Designing a minibinder against ribosome-binding factor A

This site on Christensenella ribosome-binding factor A posed a problem of mixed chemistry. Charged side chains lay alongside small polar groups and hydrophobic residues, spread over helices, strands and loops. A binder to such a surface has to bury nonpolar atoms while finding partners for the polar groups it takes out of water.

Target sequence: MATNRINRIDEEVKRALSEIIRNDVKDDRLSGMTTVTKVEITPDLKFGKVYVSVYGTEKEKRASIDALTHGASFIRMKLAGAVDLRRVPELAFVLDDSIEYSIKISKLIDDVNSKETK

Starting binder, 92 residues: ERKLKFGDLEATLKEEGNKIRFVLKIPKHGIRLEMILRIEGKKLKIKSVKIERKPKSKKDEEEVPDLFIINLALDHLRAFGFKGYDFEIEEN

Here is the predicted structure of the unmutated complex.
């Protein structure tokens, strides 16, 4: 019943983090082939787990996670200015190489390609 | 038409009325993605996605998955300041 509000917060934070990581994080270890796939914020807004997918070698994947983790306090401060939440969560960045995040996007490809008739 | 650079990636956005043409180029991997969107109220509906790939260099690396490229493109599209807009995939 309250699931929509939690999902809305998770999506809002995900959008803000995507922008902050692209525009404000300036660490050479952060690969341009890095994307946020999912955000899970606790209901009390104390903690947020940020799932990150990276394309590259294992070394490049680790380097991107290290960059984000090193900048976590900076990213959190930027998040505080980007979203209107009562509490700004502490962020933990984890590597996500799971196929499950891909299911939403593969639906886009299949539907668009299979329905192109014009 | 607006252009932004994000490290090695280049993004271009062109608005034509309520249609948006978004292009993401990843030169390091020889990839070009084109996405057509339509503005509908406070929503951006994705109408089509096309991915073009150049022949790979002599490295025997795996291809970047289409789904990764699309998600990466959506992240970059947000950087053009569509605050308050929801992205939706057009449903059949």

Every structure and effect described here was computed by a predictive model, not measured. Each trial made one or two replacements in the baseline, meaning the best binder up to that point.

1. F68I, in the binder's helix, ranked worse than the starting design. It exchanged a flat aromatic ring for a smaller, branched side chain. The model could not place either binder reliably on the target, so no contact could account for the difference.

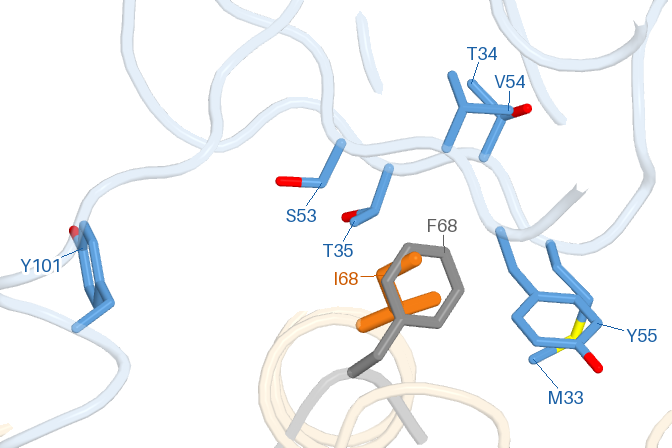
F68I near target M33, T35, S53 and Y55, with the old side chain in gray, the new one in orange and target residues in blue. In every panel, a dashed line is a polar contact in that particular model; some don't hold up in repeat predictions, and the text doesn't count them.

2. L67M and D75N, both in the helix, decreased predicted affinity. One made a hydrophobic side chain more flexible, and the other removed a negative charge. The binding geometry remained uncertain, and their effects could not be separated.

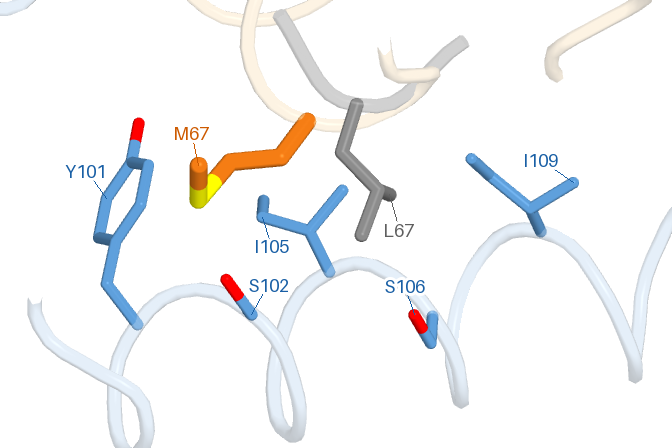
L67M beside target Y101, I105, S106 and I109.

3. With V64L, in the loop before the helix, the modelled interaction got weaker. Leucine added one carbon and moved the branch away from the backbone, but there was no dependable complex to show why that mattered.

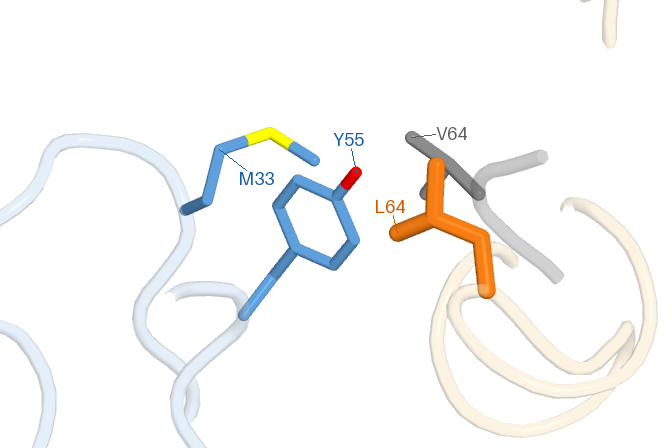
V64L with target M33 and Y55.

4. V64P, at the same loop position, was also predicted to bind more weakly than the baseline. Proline restricted the backbone and removed its amide hydrogen. Any effect on contacts was unknown, since the binder's placement was still unresolved.

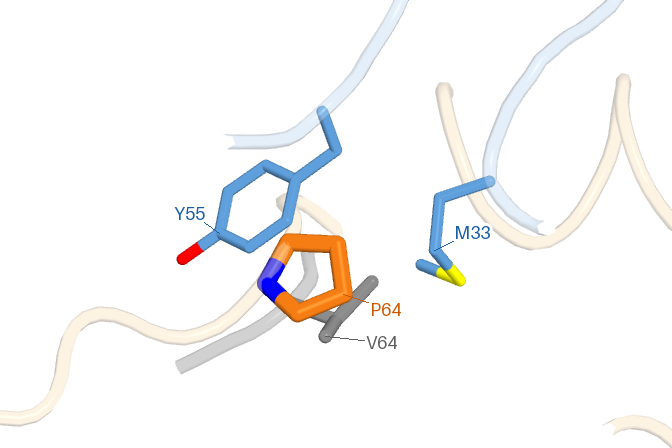
V64P with target M33 and Y55.

5. Pairing K47L in the fifth strand with V64I in the loop made binding less likely, by the model. The strand lost a positive charge and the loop gained a little bulk, without yielding a trustworthy arrangement on the target.

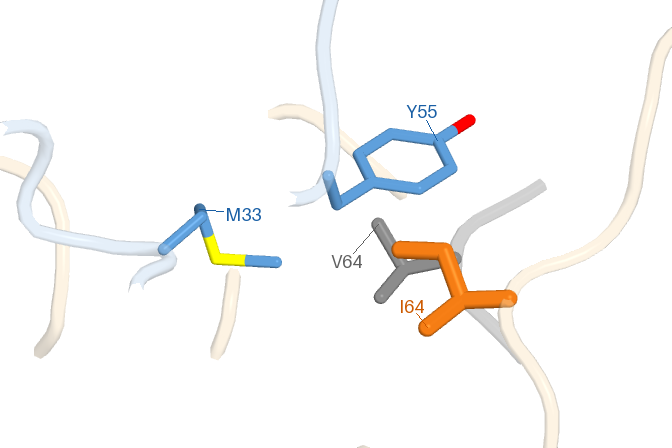
V64I next to target M33 and Y55.

6. L67E left the ranking about the same and was not kept. Putting an acid in place of a helix leucine was a substantial chemical change, but with neither design convincingly docked, the tie said little about what the position preferred.

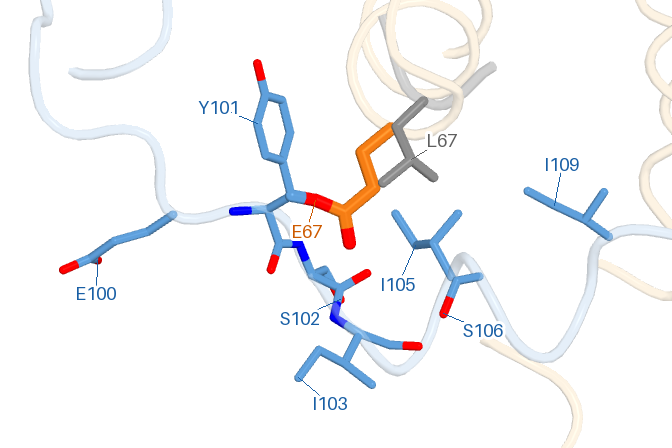
L67E near target Y101, S102, I105, S106 and I109.

7. Predicted affinity decreased with N71L, also in the helix. An amide able to donate and accept hydrogen bonds gave way to a hydrocarbon of similar size. Polarity may have been useful here, although no partner could be assigned to either residue.

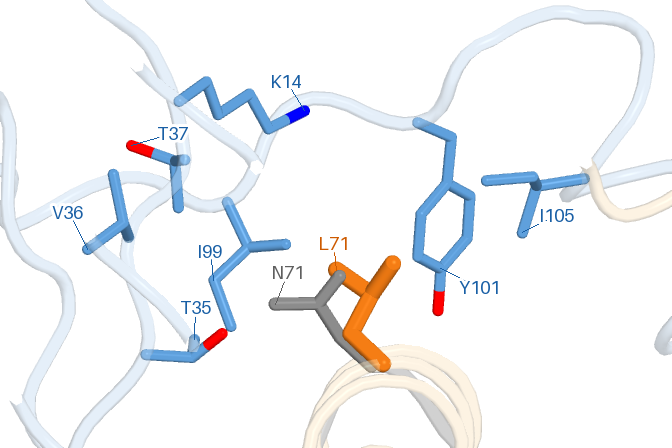
N71L among target T35, V36, T37 and I105.

8. D75N, this time alone, ranked worse. Asparagine nearly preserved the shape of this helix residue, which suggested that the carboxylate mattered. That inference rested on chemistry alone, as the contacts were undetermined.

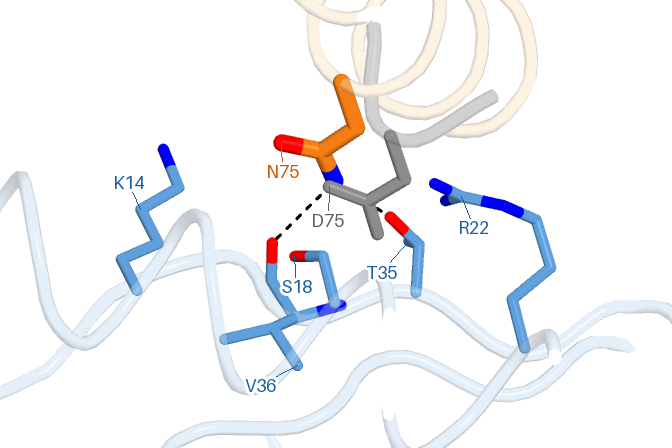
D75N with target K14, S18, R22 and T35.

9. The neighboring helix replacements D75S and H76Q weakened the modelled interaction, again without a settled binding geometry. Every variant lacking binder D75 had now fared worse, though losing the histidine ring could also have contributed here. The starting design remained the baseline.

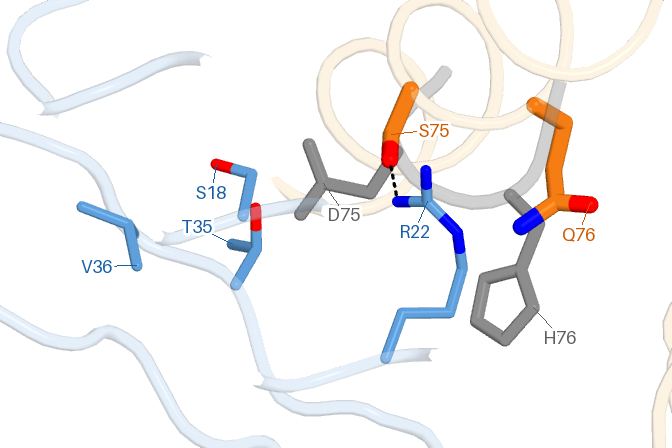
D75S and H76Q near target S18, R22, T35 and V36.

10. K83R, in the loop after the helix, was predicted to bind more tightly and became the baseline. Unlike its parent, this binder took up a well-defined position. Its R83 lay against target R15, A16, E19 and A82, forming a salt bridge with E19 and a hydrogen bond to the backbone of A82. Since lysine carried the same charge, the gain probably came from arginine's broad guanidinium group, which can engage several acceptors at once.

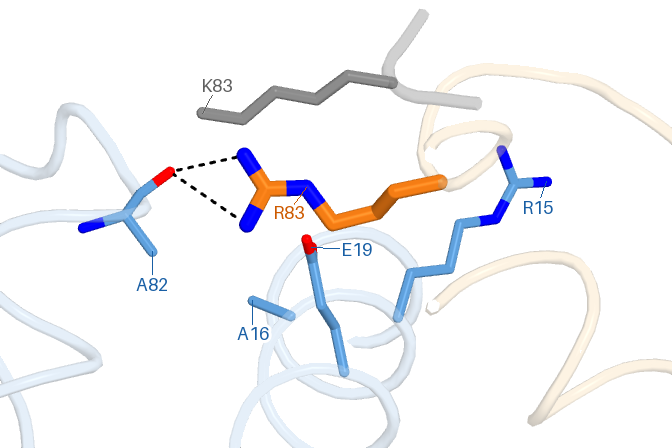
K83R, with the two binders superimposed, beside target R15, A16, E19 and A82.

11. L9Y in the second strand and H29R in a loop together ranked far worse than the new baseline. Binder L9 had rested on target G32, and binder H29 on target M33 and Y55, whereas the variant could not be placed reliably. Tyrosine may have been too large for the close approach to glycine, or charged arginine may have suited the hydrophobic patch poorly.

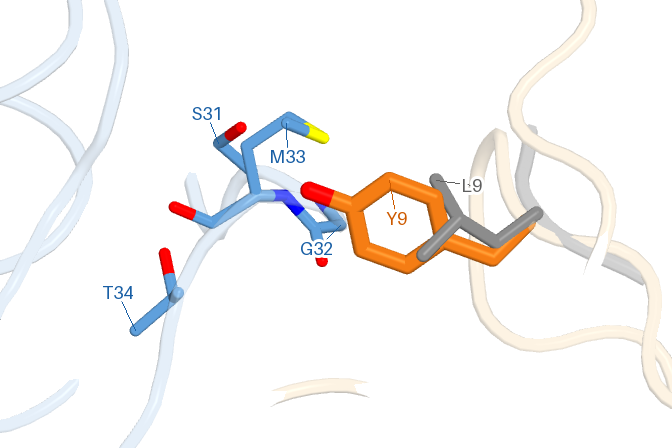
L9Y, with the two binders superimposed, near target S31, G32, M33 and T34.

12. Combining K50Q in the fifth strand with R78K in the helix sharply decreased predicted affinity. Binder K50 had only grazed target V112 and E116, while binder R78 had lain against target R15 despite their like charges. The variant lost its defined orientation. Lysine perhaps kept the repulsion while giving up arginine's flat packing surface, but K50Q could not be excluded as the cause.

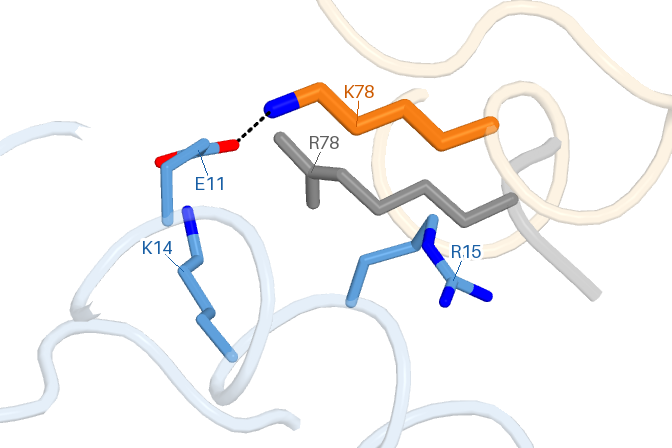
R78K with target E11, K14 and R15.

13. With F6E in the first strand and L72Q in the helix, the modelled interaction got much weaker. Binder F6 had nestled against target I21, R22, L30 and G32, and binder L72 against target M33. No credible complex remained afterward. Making both hydrophobic residues polar, and one of them charged, plausibly made this face too costly to remove from water.

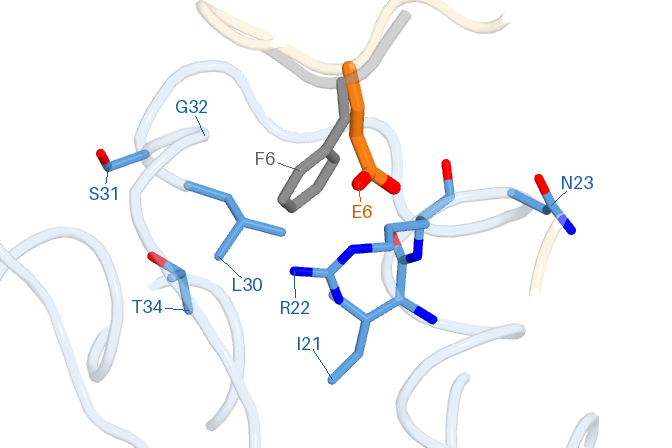
F6E, with the two binders superimposed, among target I21, R22, L30 and G32.

14. L9M in the second strand, together with L67E in the helix, was less likely to bind, by the model. Methionine preserved the contact with target G32. Binder L67, however, had touched target Y101 and S106, and the glutamate met S102 instead. Elsewhere, binder A79 lost its contact with target R22 and its backbone hydrogen bond to N23. An acid may have fitted the leucine's surroundings poorly, although the pair did not isolate that effect.

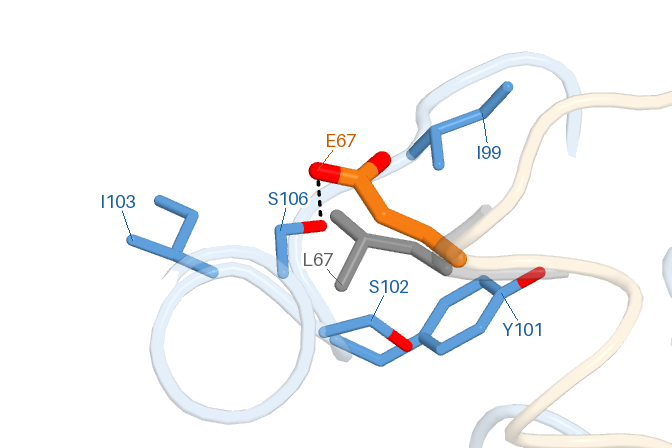
L67E near target I99, Y101, S102 and S106.

15. P65L, in the loop before the helix, was predicted to bind far more weakly. Proline had sat against target Y55, and with leucine the model no longer settled on a binding mode. Both residues were nonpolar, so the loss probably reflected proline's compact shape or its restraint of the backbone.

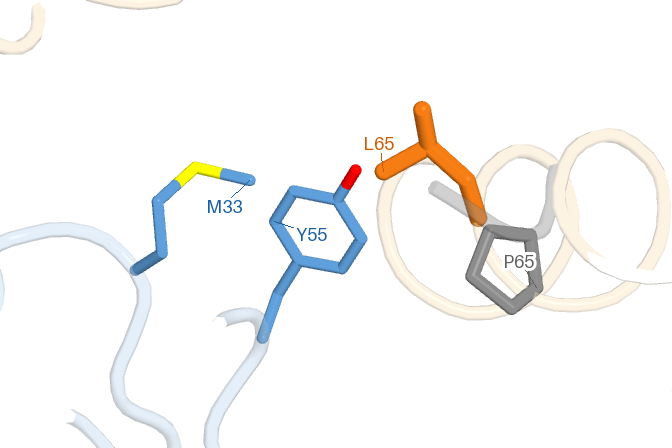
P65L beside target M33 and Y55.

16. A79Y in the helix and D86W in the sixth strand caused a large decrease in predicted affinity. Binder A79 had fitted against target R22 and made a backbone hydrogen bond to N23, while binder D86 had formed a salt bridge with target R15. The variant's placement was uncertain. Crowding by either large ring, or loss of the charge pair, could have been responsible.

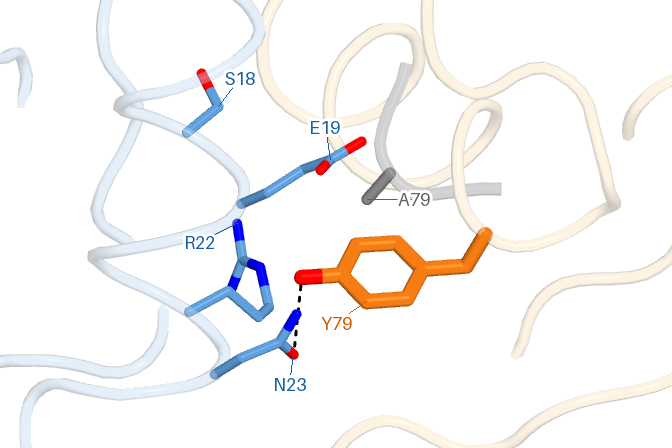
A79Y with target S18, E19, R22 and N23.

17. F6H in the first strand and V64P in the loop strengthened the modelled interaction, and both joined K83R in the baseline. Histidine gave up phenylalanine's contacts with target I21 and R22, kept L30 and G32, and added S31 and a hydrogen bond to the L30 backbone. Proline, like valine, touched target M33 and Y55, and neighboring binder E63 gained a backbone hydrogen bond to Y55. There were apparent costs: binder H29 and L72 stopped packing against target M33, binder D75 lost a salt bridge with target R22, and binder R78 approached the like-charged target K14. A polar ring and a stiffer loop may have outweighed these. V64P alone had ranked worse in trial 4, so either its effect depended on context or F6H compensated for it.

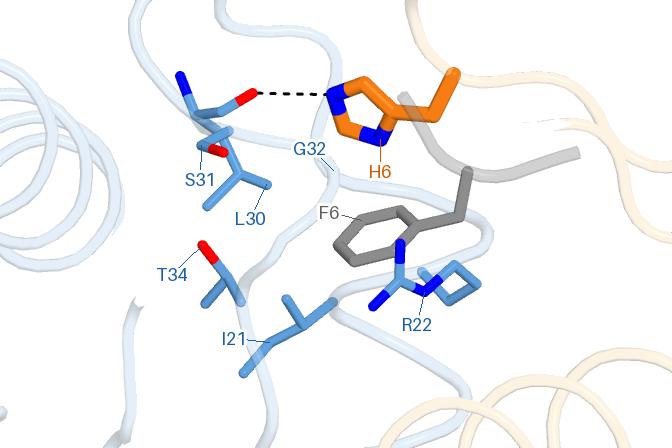
F6H among target I21, R22, L30, S31 and G32.

18. Predicted affinity increased with E63P in the loop and R78Y in the helix, and both were carried forward. Tyrosine kept the contact with target R15 while removing the positive charge near target K14, and an aromatic ring generally makes a good neighbor for arginine. Binder P63 only brushed target Y55, losing the earlier hydrogen bond. Binder R83 gained a backbone hydrogen bond to target R15, but binder P65 lost its packing with target Y55, binder D75 its hydrogen bond to the target V36 backbone, and binder D86 its salt bridge with target R15. Relief of repulsion was a plausible source of the net gain, as was further loop stiffening.

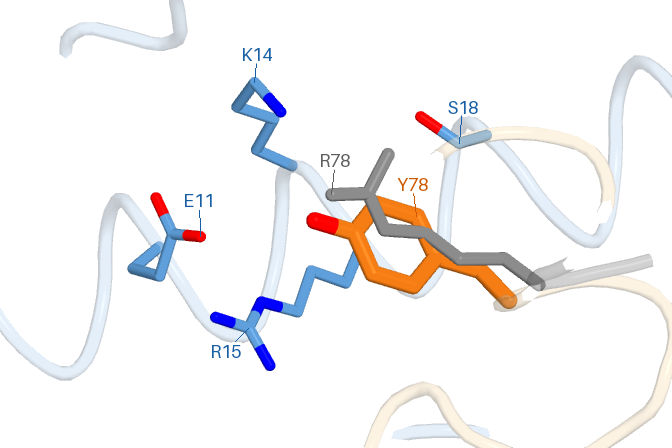
R78Y beside target E11, K14, R15 and S18.

19. L72F, in the helix, ranked far worse and was not kept. Leucine had only skimmed target R22, G32, M33, T34 and T35. Phenylalanine pressed against all of these but T35, while binder H6 lost its hydrogen bond to the target L30 backbone. The larger ring may have displaced its neighbors, gaining contact locally at the expense of the overall fit.

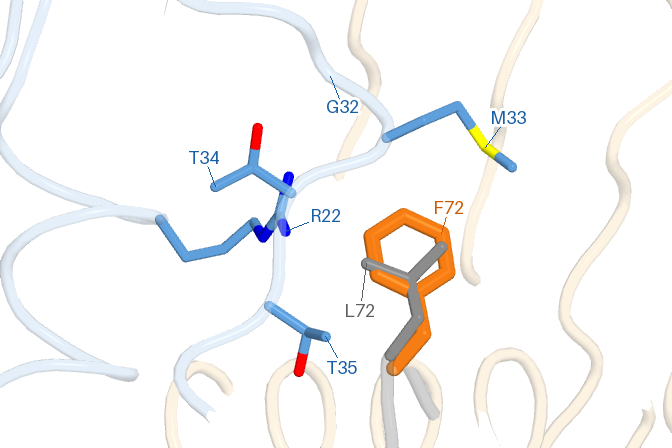
L72F with target R22, G32, M33, T34 and T35.

The best design overall came from trial 18 and carried F6H, E63P, V64P, R78Y and K83R. It ranked far better than the start, and its interface was predicted with confidence.

Final sequence: ERKLKHGDLEATLKEEGNKIRFVLKIPKHGIRLEMILRIEGKKLKIKSVKIERKPKSKKDEEPPPDLFIINLALDHLYAFGFRGYDFEIEEN

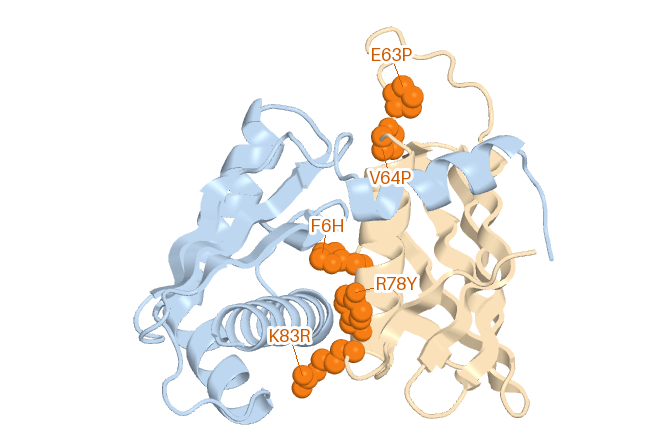
The whole final complex, with the target in pale blue, the binder in pale orange and side chains that differ from the start as orange spheres.

The predictions favored a binder helix that matched the target's chemistry patch by patch. On the hydrophobic side, aromatic F68 covered target M33, T35 and S53 through Y55, while aliphatic L67 and I70 together met target I99, I105, L108 and I109. On the polar side, the amide-bearing binder N71 hydrogen-bonded to target T35 and the V36 backbone, and acidic binder D75 to target S18 and T35. Along the target's charged helix, the clearest preference was for arginine at binder position 83, linking target E19 with the A82 backbone. It was accompanied by a neutral aromatic at 78 against target R15 and a small residue at 79 against target R22.

Around that core, the predictions favored a hydrogen-bonding ring at binder position 6 for the target L30 backbone, leucine at 9 over target G32 and M33, and a proline-rich loop at 63 to 65 near target Y55. Support for the choices at 6, 9, 63, 64, 78 and 79 came from paired replacements and was correspondingly less certain. Single replacements argued against removing the binder's proline at 65, ring at 68, amide at 71 or acid at 75, and against a bulky aromatic at 72.